Side-chain preferences of a minibinder against spore coat protein Y

A phenylalanine projects from a helix of spore coat protein Y, the target, in a site that also includes aliphatic side chains, several cysteines and a loop arginine. The binder is an 88-residue miniprotein that meets this site with two helices. All structures and effects on binding described here are computed predictions, and none has been measured.

Target sequence: MSCNCNEDHHHHDCDFNCVSNVVRFIHELQECATTTCGSGCEVPFLGAHNTASVANTRPFILYTKAGTPFEAFAPSSSLTSCQSPIFRVESIDDDDCAVLRVLTVVLGDGTSVPPGDDPICTFLAVPNARLVSTSSCITVDLSCFCAIQCLRDVSI

Starting binder sequence: SRRFIERGLHNLRMAIRNGLSDQLVDLGQIFARMSIGLSRADARQTSSRRERRRFLRRARRFERLAAALERKDRAAVDRIMDEIEAGL

This is the structural model for those sequences.
């Protein structure tokens, strides 16, 4: 599936990309929670409202225009499964190019999700399942996606 | 604070153009809560009575925004965002 933008007239022929708008909103909130806005932004993300700890990340899944989750590779002890569809936005520019950090799922005690269990389903269904940031980043064109699915706020 | 609020209003408008999903209500409420805190901090830091009232009024408008988002009242959301922007 191709992007909605016409190559000849990028700004003139593009439809608005709601995925990019949501990612940009997430990035601004993450920056306020973790940077120079910290002293003035003392309100936690909603997902962590009942604790002393403050969530700093709204993780998300992106869907390709074919309707499948976009996955990127990350370091893994498994030689047969080293992809994850879960991301944290690290930066985004005016052209909707974003740098995303790949996140992986672990159990509440920090151990790997068992081979028979789907990591995404585990994170969605098991409240104390956690996300771990990886050193893997990928640059994407946000205009190429048709949907974004936000996950619960985490601290990483 | 003014830059964060201006950018956040713009981003929220763009994000909700096609409707108010639960995900967008949640993000909008986070933005509103942060903006309340910033507005109250601005009110505490100014020596001007006029400016303090202006910042506290802005905080109250964000409280109304959060309530409208929870109700998914799109017309109220749009109206309140316009009020906030006009008062910046």
């Amino acid at each position: 599936m191709s992007c909605n933008c016409n190559e000849d007239h990028h700004h003139h022929d593009c439809d608005f990309n709601c995925v990019s708008n949501v990612v940009r909103f997430i990035h601004e909130l993450q920056e306020c929670a973790t940077t120079t806005c910290g002293s003035g932004c003392e309100v936690p993300f909603l997902g962590a409202h009942n604790t002393a700890s403050v969530a700093n990340t709204r993780p998300f899944i992106l869907y390709t225009k074919a309707g499948t989750p976009f996955e990127a590779f990350a370091p893994s002890s498994s030689l047969t499964s080293c992809q994850s569809p879960i991301f944290r936005v690290e930066s985004i520019d005016d052209d909707d190019c974003a740098v995303l950090r790949v996140l992986t799922v672990v159990l509440g005690d920090g151990t790997s999700v068992p081979p028979g269990d789907d990591p995404i389903c585990t994170f969605l269904a098991v409240p104390n399942a956690r996300l771990v940031s990886t050193s893997s980043c990928i640059t994407v064109d946000l205009s190429c996606f048709c949907a974004i699915q936000c996950l619960r706020d985490v601290s990483i | 604070s003014r830059r964060f609020i201006e950018r956040g209003l713009h981003n929220l408008r763009m994000a909700i153009r096609n409707g108010l999903s639960d995900q967008l209500v949640d993000l909008g409420q986070i933005f509103a809560r942060m903006s309340i805190g910033l507005s109250r901090a601005d009110a505490r830091q100014t020596s001007s009575r006029r400016e303090r009232r202006r910042f506290l009024r802005r905080a109250r408008r964000f409280e109304r925004l959060a309530a409208a988002l929870e109700r998914k009242d799109r017309a109220a959301v749009d109206r309140i965002m316009d009020e906030i922007e006009a008062g910046l």

At the start, binder Asn11 and Leu12 on helix 1 and Leu27 and Phe31 on helix 2 surround that phenylalanine, target Phe25. Binder Arg7 and Asp26 form salt bridges with target Glu28 and Arg58, respectively. Each variant carries substitutions in the current lead, which is initially this starting binder.

When Ile30→Thr is modeled on helix 2, the complex is stabilized. Isoleucine touches only target Leu29, whereas threonine keeps that contact, adds target Phe45 and hydrogen-bonds to target Arg58. Its methyl and hydroxyl groups probably suit this border between nonpolar and charged surface. The variant becomes the current lead.

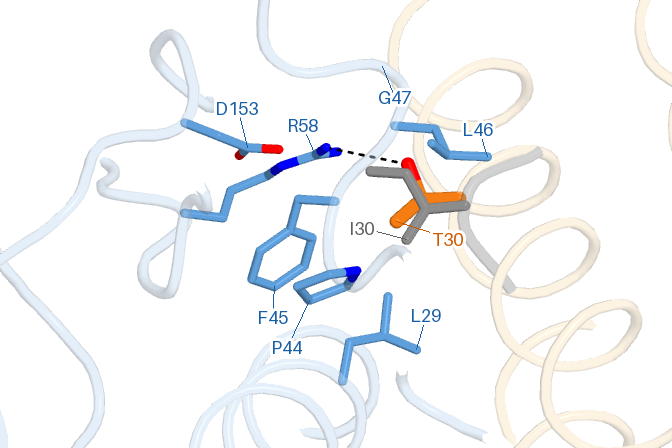
Ile30→Thr near target Leu29, Phe45 and Arg58, with the old side chain gray, the new one orange and target residues blue. These views use one predicted model apiece and draw its polar contacts as dashes; the text counts only contacts that most of the models share.

Leu27→Lys is predicted to make the binder bind far worse. On helix 2, leucine nestles among target Phe25, Ile26, Leu29 and Arg58, and with lysine no reliable binding arrangement emerges. Burying a positive charge beside an arginine is the likely cost. Leu27 stays.

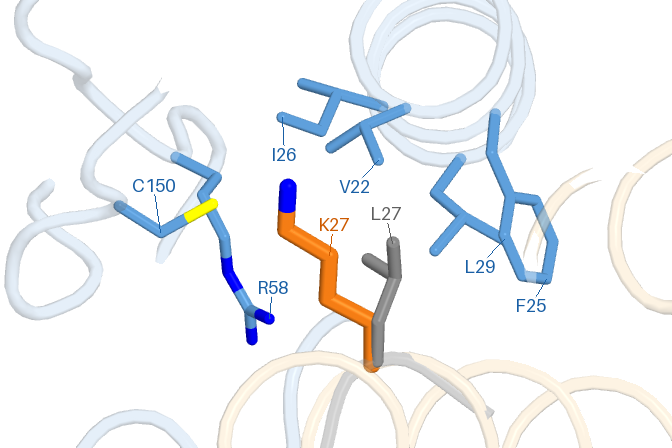
Leu27→Lys laid onto the earlier pose, among target Phe25, Ile26, Leu29 and Arg58.

Leu38→Phe, farther along helix 2, is likely detrimental to binding relative to the current lead. Leucine rests on target Cys37 and Gly40, while the ring meets target Cys32, Cys37, Gly38 and Cys41. Despite the wider contact, a rigid ring may fit this loop poorly, and leucine is retained.

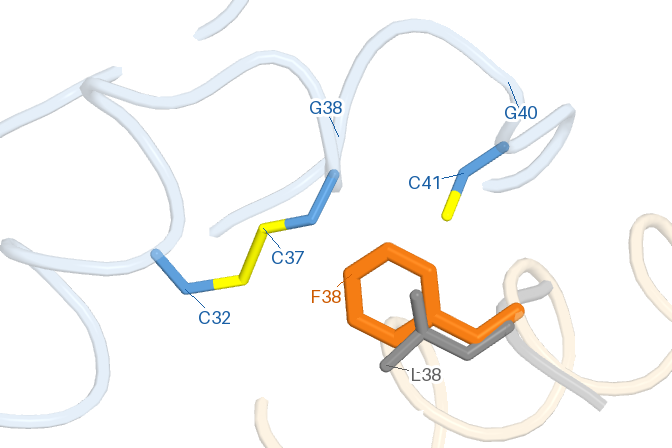
Leu38→Phe beside target Cys32, Cys37 and Cys41.

When Gly28→Asn and Thr30→Val are modeled together on helix 2, the complex is greatly destabilized. Gly28 grazes target Phe25 and Thr30 bonds to target Arg58, but the variant cannot be placed with confidence. Asparagine may crowd the interface, and valine lacks the hydroxyl. Either could be responsible, and neither is kept.

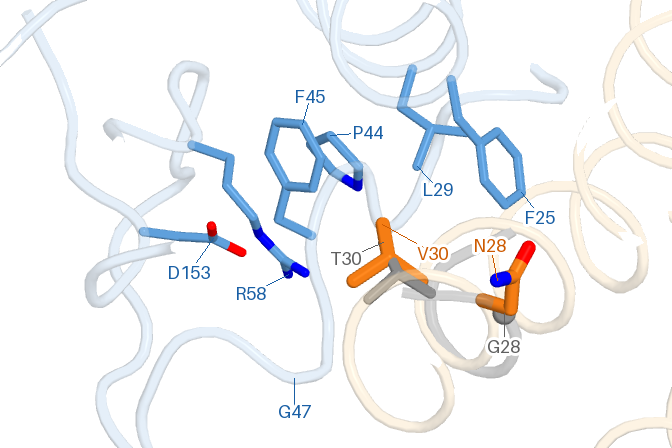
Gly28→Asn and Thr30→Val laid onto the earlier pose, near target Phe25, Leu29 and Arg58.

With Ala15→Leu on helix 1, the binder is expected to bind about as before. Alanine only brushes target Asn21 and Phe25, while leucine presses against both and target Val22. Binder Leu27, however, loses target Ile26 and Leu29, which may cancel the gain. The current lead is unchanged.

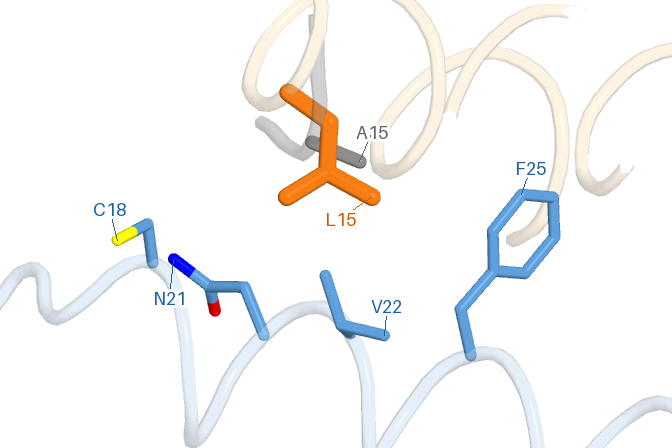
Ala15→Leu facing target Asn21, Val22 and Phe25.

Ile5→Phe with Asn11→Gly, both on helix 1, is likely beneficial for binding. Position 5 makes no lasting target contact before or after. Glycine gives up most of asparagine's contact with target Phe25, while binder Ala15 now settles against that ring. Removing a side chain may let the helix sit closer, though the two effects cannot be separated. Both substitutions are carried forward.

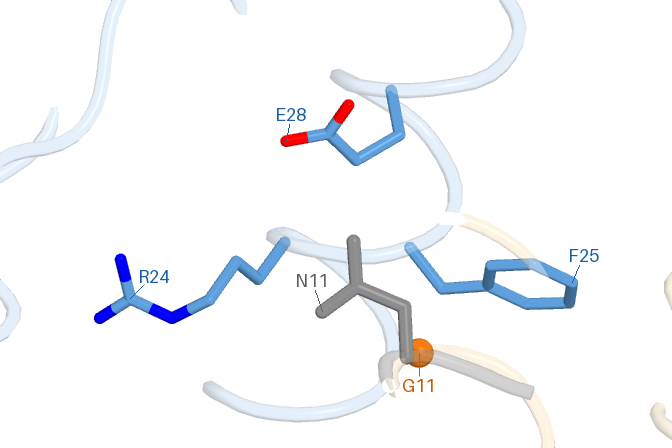
Asn11→Gly opposite target Arg24, Phe25 and Glu28.

Modeling Leu38→Met leaves the stability of the complex essentially unaffected. Both side chains lie against target Cys37, and elsewhere binder Asn18 picks up target Phe16. A flexible chain of similar size seems to serve here as the phenylalanine ring does not. Leu38 remains.

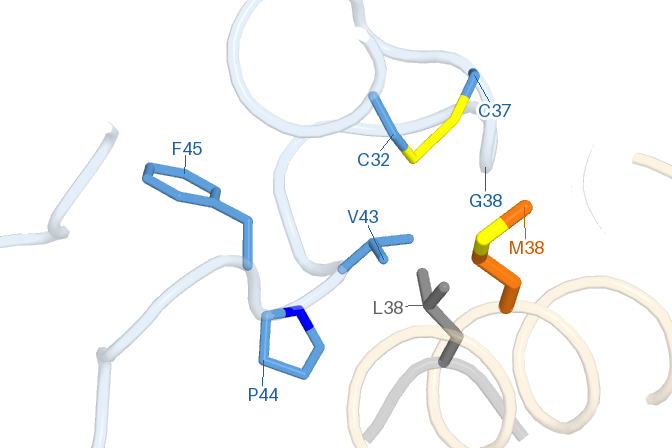
Leu38→Met near target Cys32, Cys37 and Phe45.

Arg7→His on helix 1 makes the binder bind worse in the prediction. Histidine still touches target Glu28 but loses the salt bridge. Being shorter and mostly uncharged, it is probably a poorer partner for the carboxylate, and arginine stays.

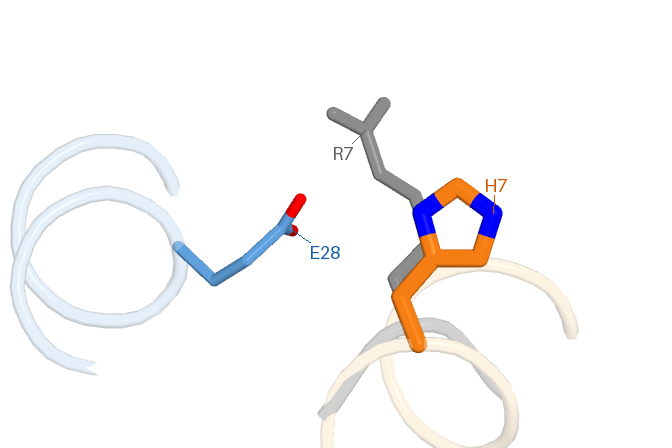
Arg7→His beside target Glu28.

Ala41→Val on helix 2 is likely neutral for binding. Alanine skims target Val43, and valine extends this to target Cys41 and Glu42. These contacts are apparently too light to matter, and the substitution is not adopted.

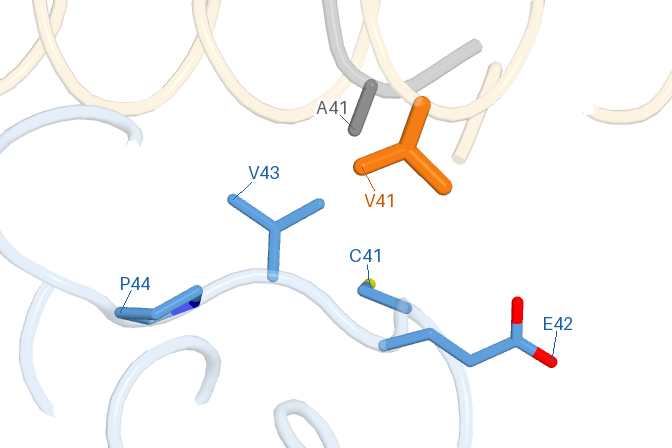
Ala41→Val near target Cys41, Glu42 and Val43.

When Gly11→Trp is modeled, the complex is severely destabilized. Glycine lies just within reach of target Phe25, and the tryptophan variant has no dependable placement. The bulky indole probably cannot fit between helix 1 and the target helix. Gly11 is kept.

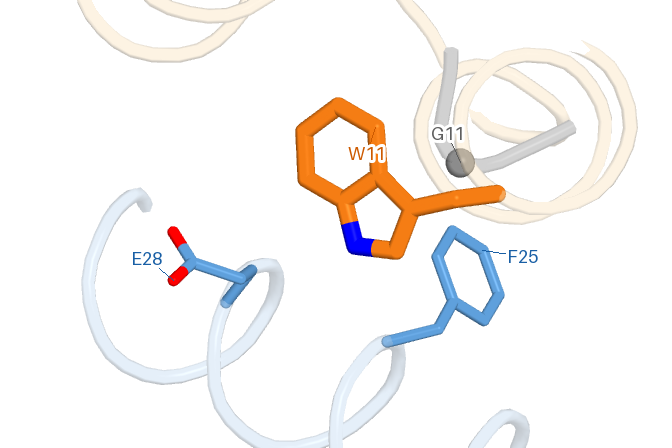
Gly11→Trp opposite target Phe25 and Glu28.

Thr30→Trp is predicted to make little difference to binding. The hydrogen bond to target Arg58 gives way to packing against target Leu29, Gln30, Asn56, Thr57 and Arg58. The binder also shifts, and its Met34 leaves target Phe45, so the new surface may only repay what is lost. The current lead keeps threonine.

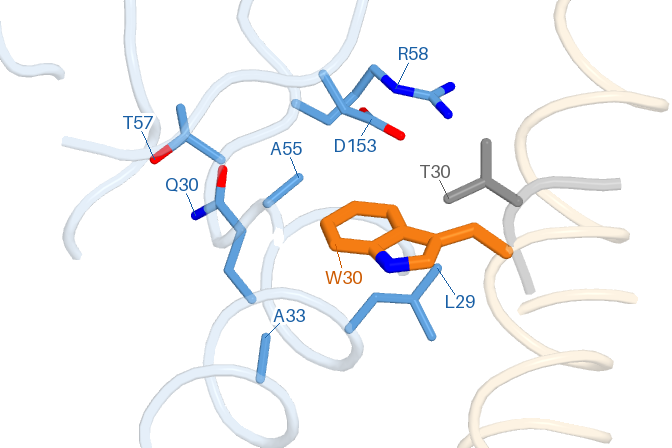
Thr30→Trp among target Leu29, Gln30, Thr57 and Arg58.

Thr30→Glu with Leu38→Val is likely very detrimental to binding. In the current lead these positions engage target Arg58 and Cys37, respectively, but the variant's placement is too uncertain to read. Glutamate might pair with arginine, yet could be costly to bury, and valine may fall short of the loop. The cause is unresolved, and both are dropped.

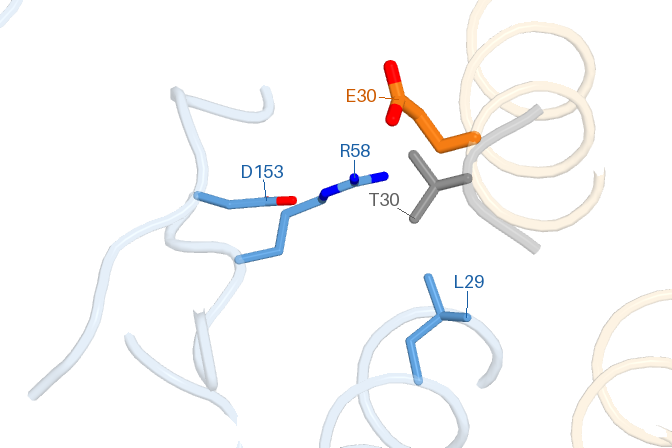
Thr30→Glu near target Leu29, Arg58 and Asp153.

With Ala15→Val, the modeled complex is stabilized. Alanine by now touches target Val22 and Phe25, and valine adds target Asn21, although binder Leu27 loses target Leu29. Valine may fill the space with less disturbance than leucine, which reaches the same residues, but the leucine variant also differs at positions 5 and 11. Val15 joins the current lead.

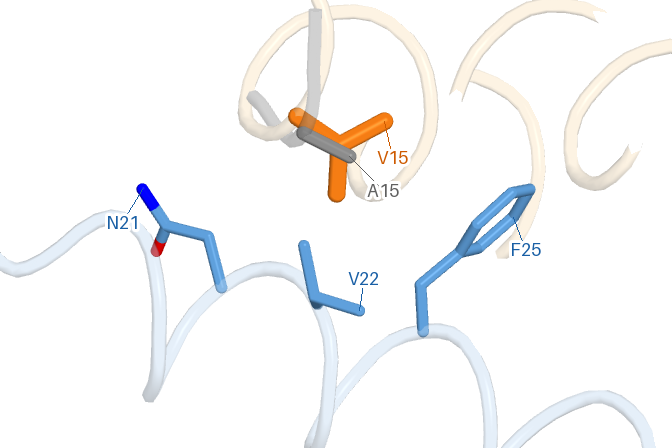
Ala15→Val facing target Asn21, Val22 and Phe25.

Asn18→Val, in the loop after helix 1, is expected to leave binding much the same. Asparagine leans on target Phe16, whereas valine makes only glancing contact with target Phe16 and Cys18. This suggests that the contact contributes little. Asn18 remains.

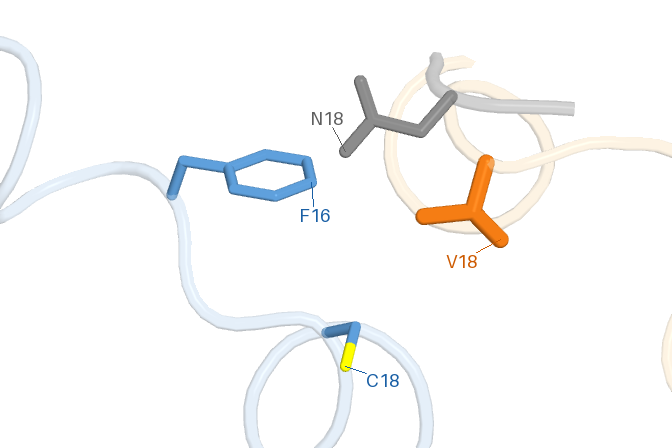
Asn18→Val near target Phe16 and Cys18.

Ser1→Ile with Met34→Leu is likely detrimental to binding. At the binder's N terminus, a backbone-to-backbone hydrogen bond with target Cys37 disappears. On helix 2, leucine keeps target Leu29 and Phe45 but misses target Cys32, which the longer methionine reaches. Either loss could explain the result, and the pair is set aside.

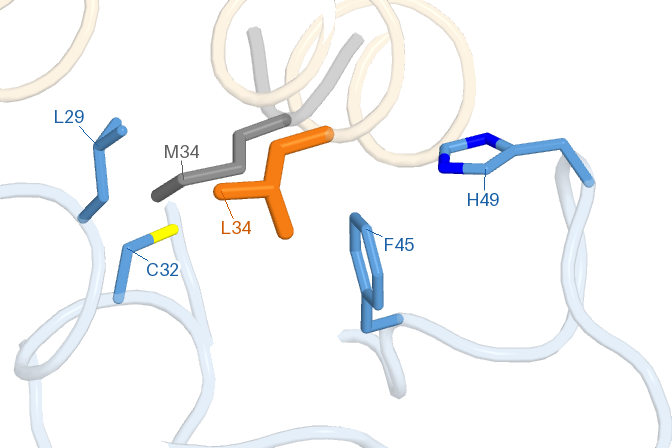
Met34→Leu among target Leu29, Cys32 and Phe45.

When Phe4→Met and Arg7→Asn are modeled together on helix 1, the complex is strongly destabilized. Phenylalanine spans target Leu29, Cys32 and Cys37, of which methionine retains only Cys32. Asparagine scarcely reaches target Glu28, and binder Met34 loses target Phe45. The damage may be shared between the substitutions, and neither is kept.

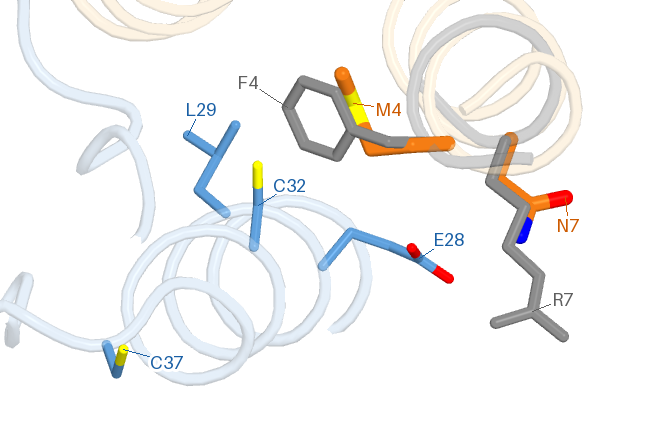
Phe4→Met and Arg7→Asn near target Glu28, Leu29, Cys32 and Cys37.

The best design overall carries Ile5→Phe, Asn11→Gly, Ala15→Val and Ile30→Thr. It is predicted to bind far better than the start, with a confidently modeled interface.

Final binder sequence: SRRFFERGLHGLRMVIRNGLSDQLVDLGQTFARMSIGLSRADARQTSSRRERRRFLRRARRFERLAAALERKDRAAVDRIMDEIEAGL

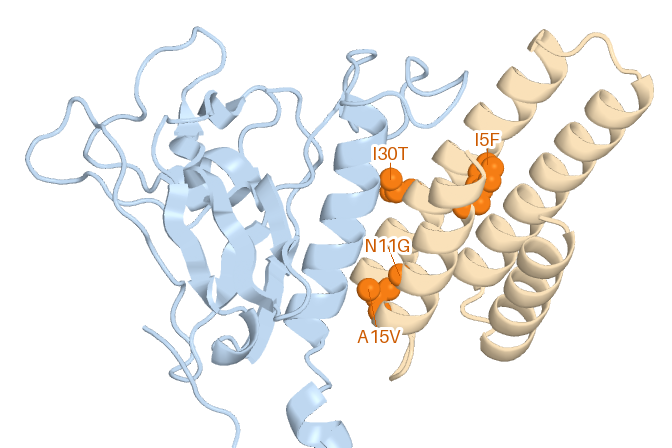
The final complex, with the target pale blue, the binder pale orange and side chains that differ from the start as orange spheres.

The predictions favor a nonpolar surface over target Phe25, Leu29 and Cys32, supplied by binder Phe4, Leu12, Val15, Leu27, Phe31 and Met34. Single substitutions support Val15 and Leu27, while the others rest on contacts or paired changes. Around this core, the favored binder has arginine at 7 facing target Glu28, and threonine at 30 joining its Asp26 at target Arg58, though tryptophan at 30 is tolerated. Glycine suits position 11, at least alongside binder Phe5, and leucine or methionine suits 38. Positions 18 and 41 appear indifferent to valine.

The predictions argue most strongly against lysine at 27 and tryptophan at 11, and also against histidine at 7 and phenylalanine at 38. The unfavorable pairs at 4 and 7, 28 and 30, 30 and 38, and 1 and 34 are best avoided too, although their members are untested alone.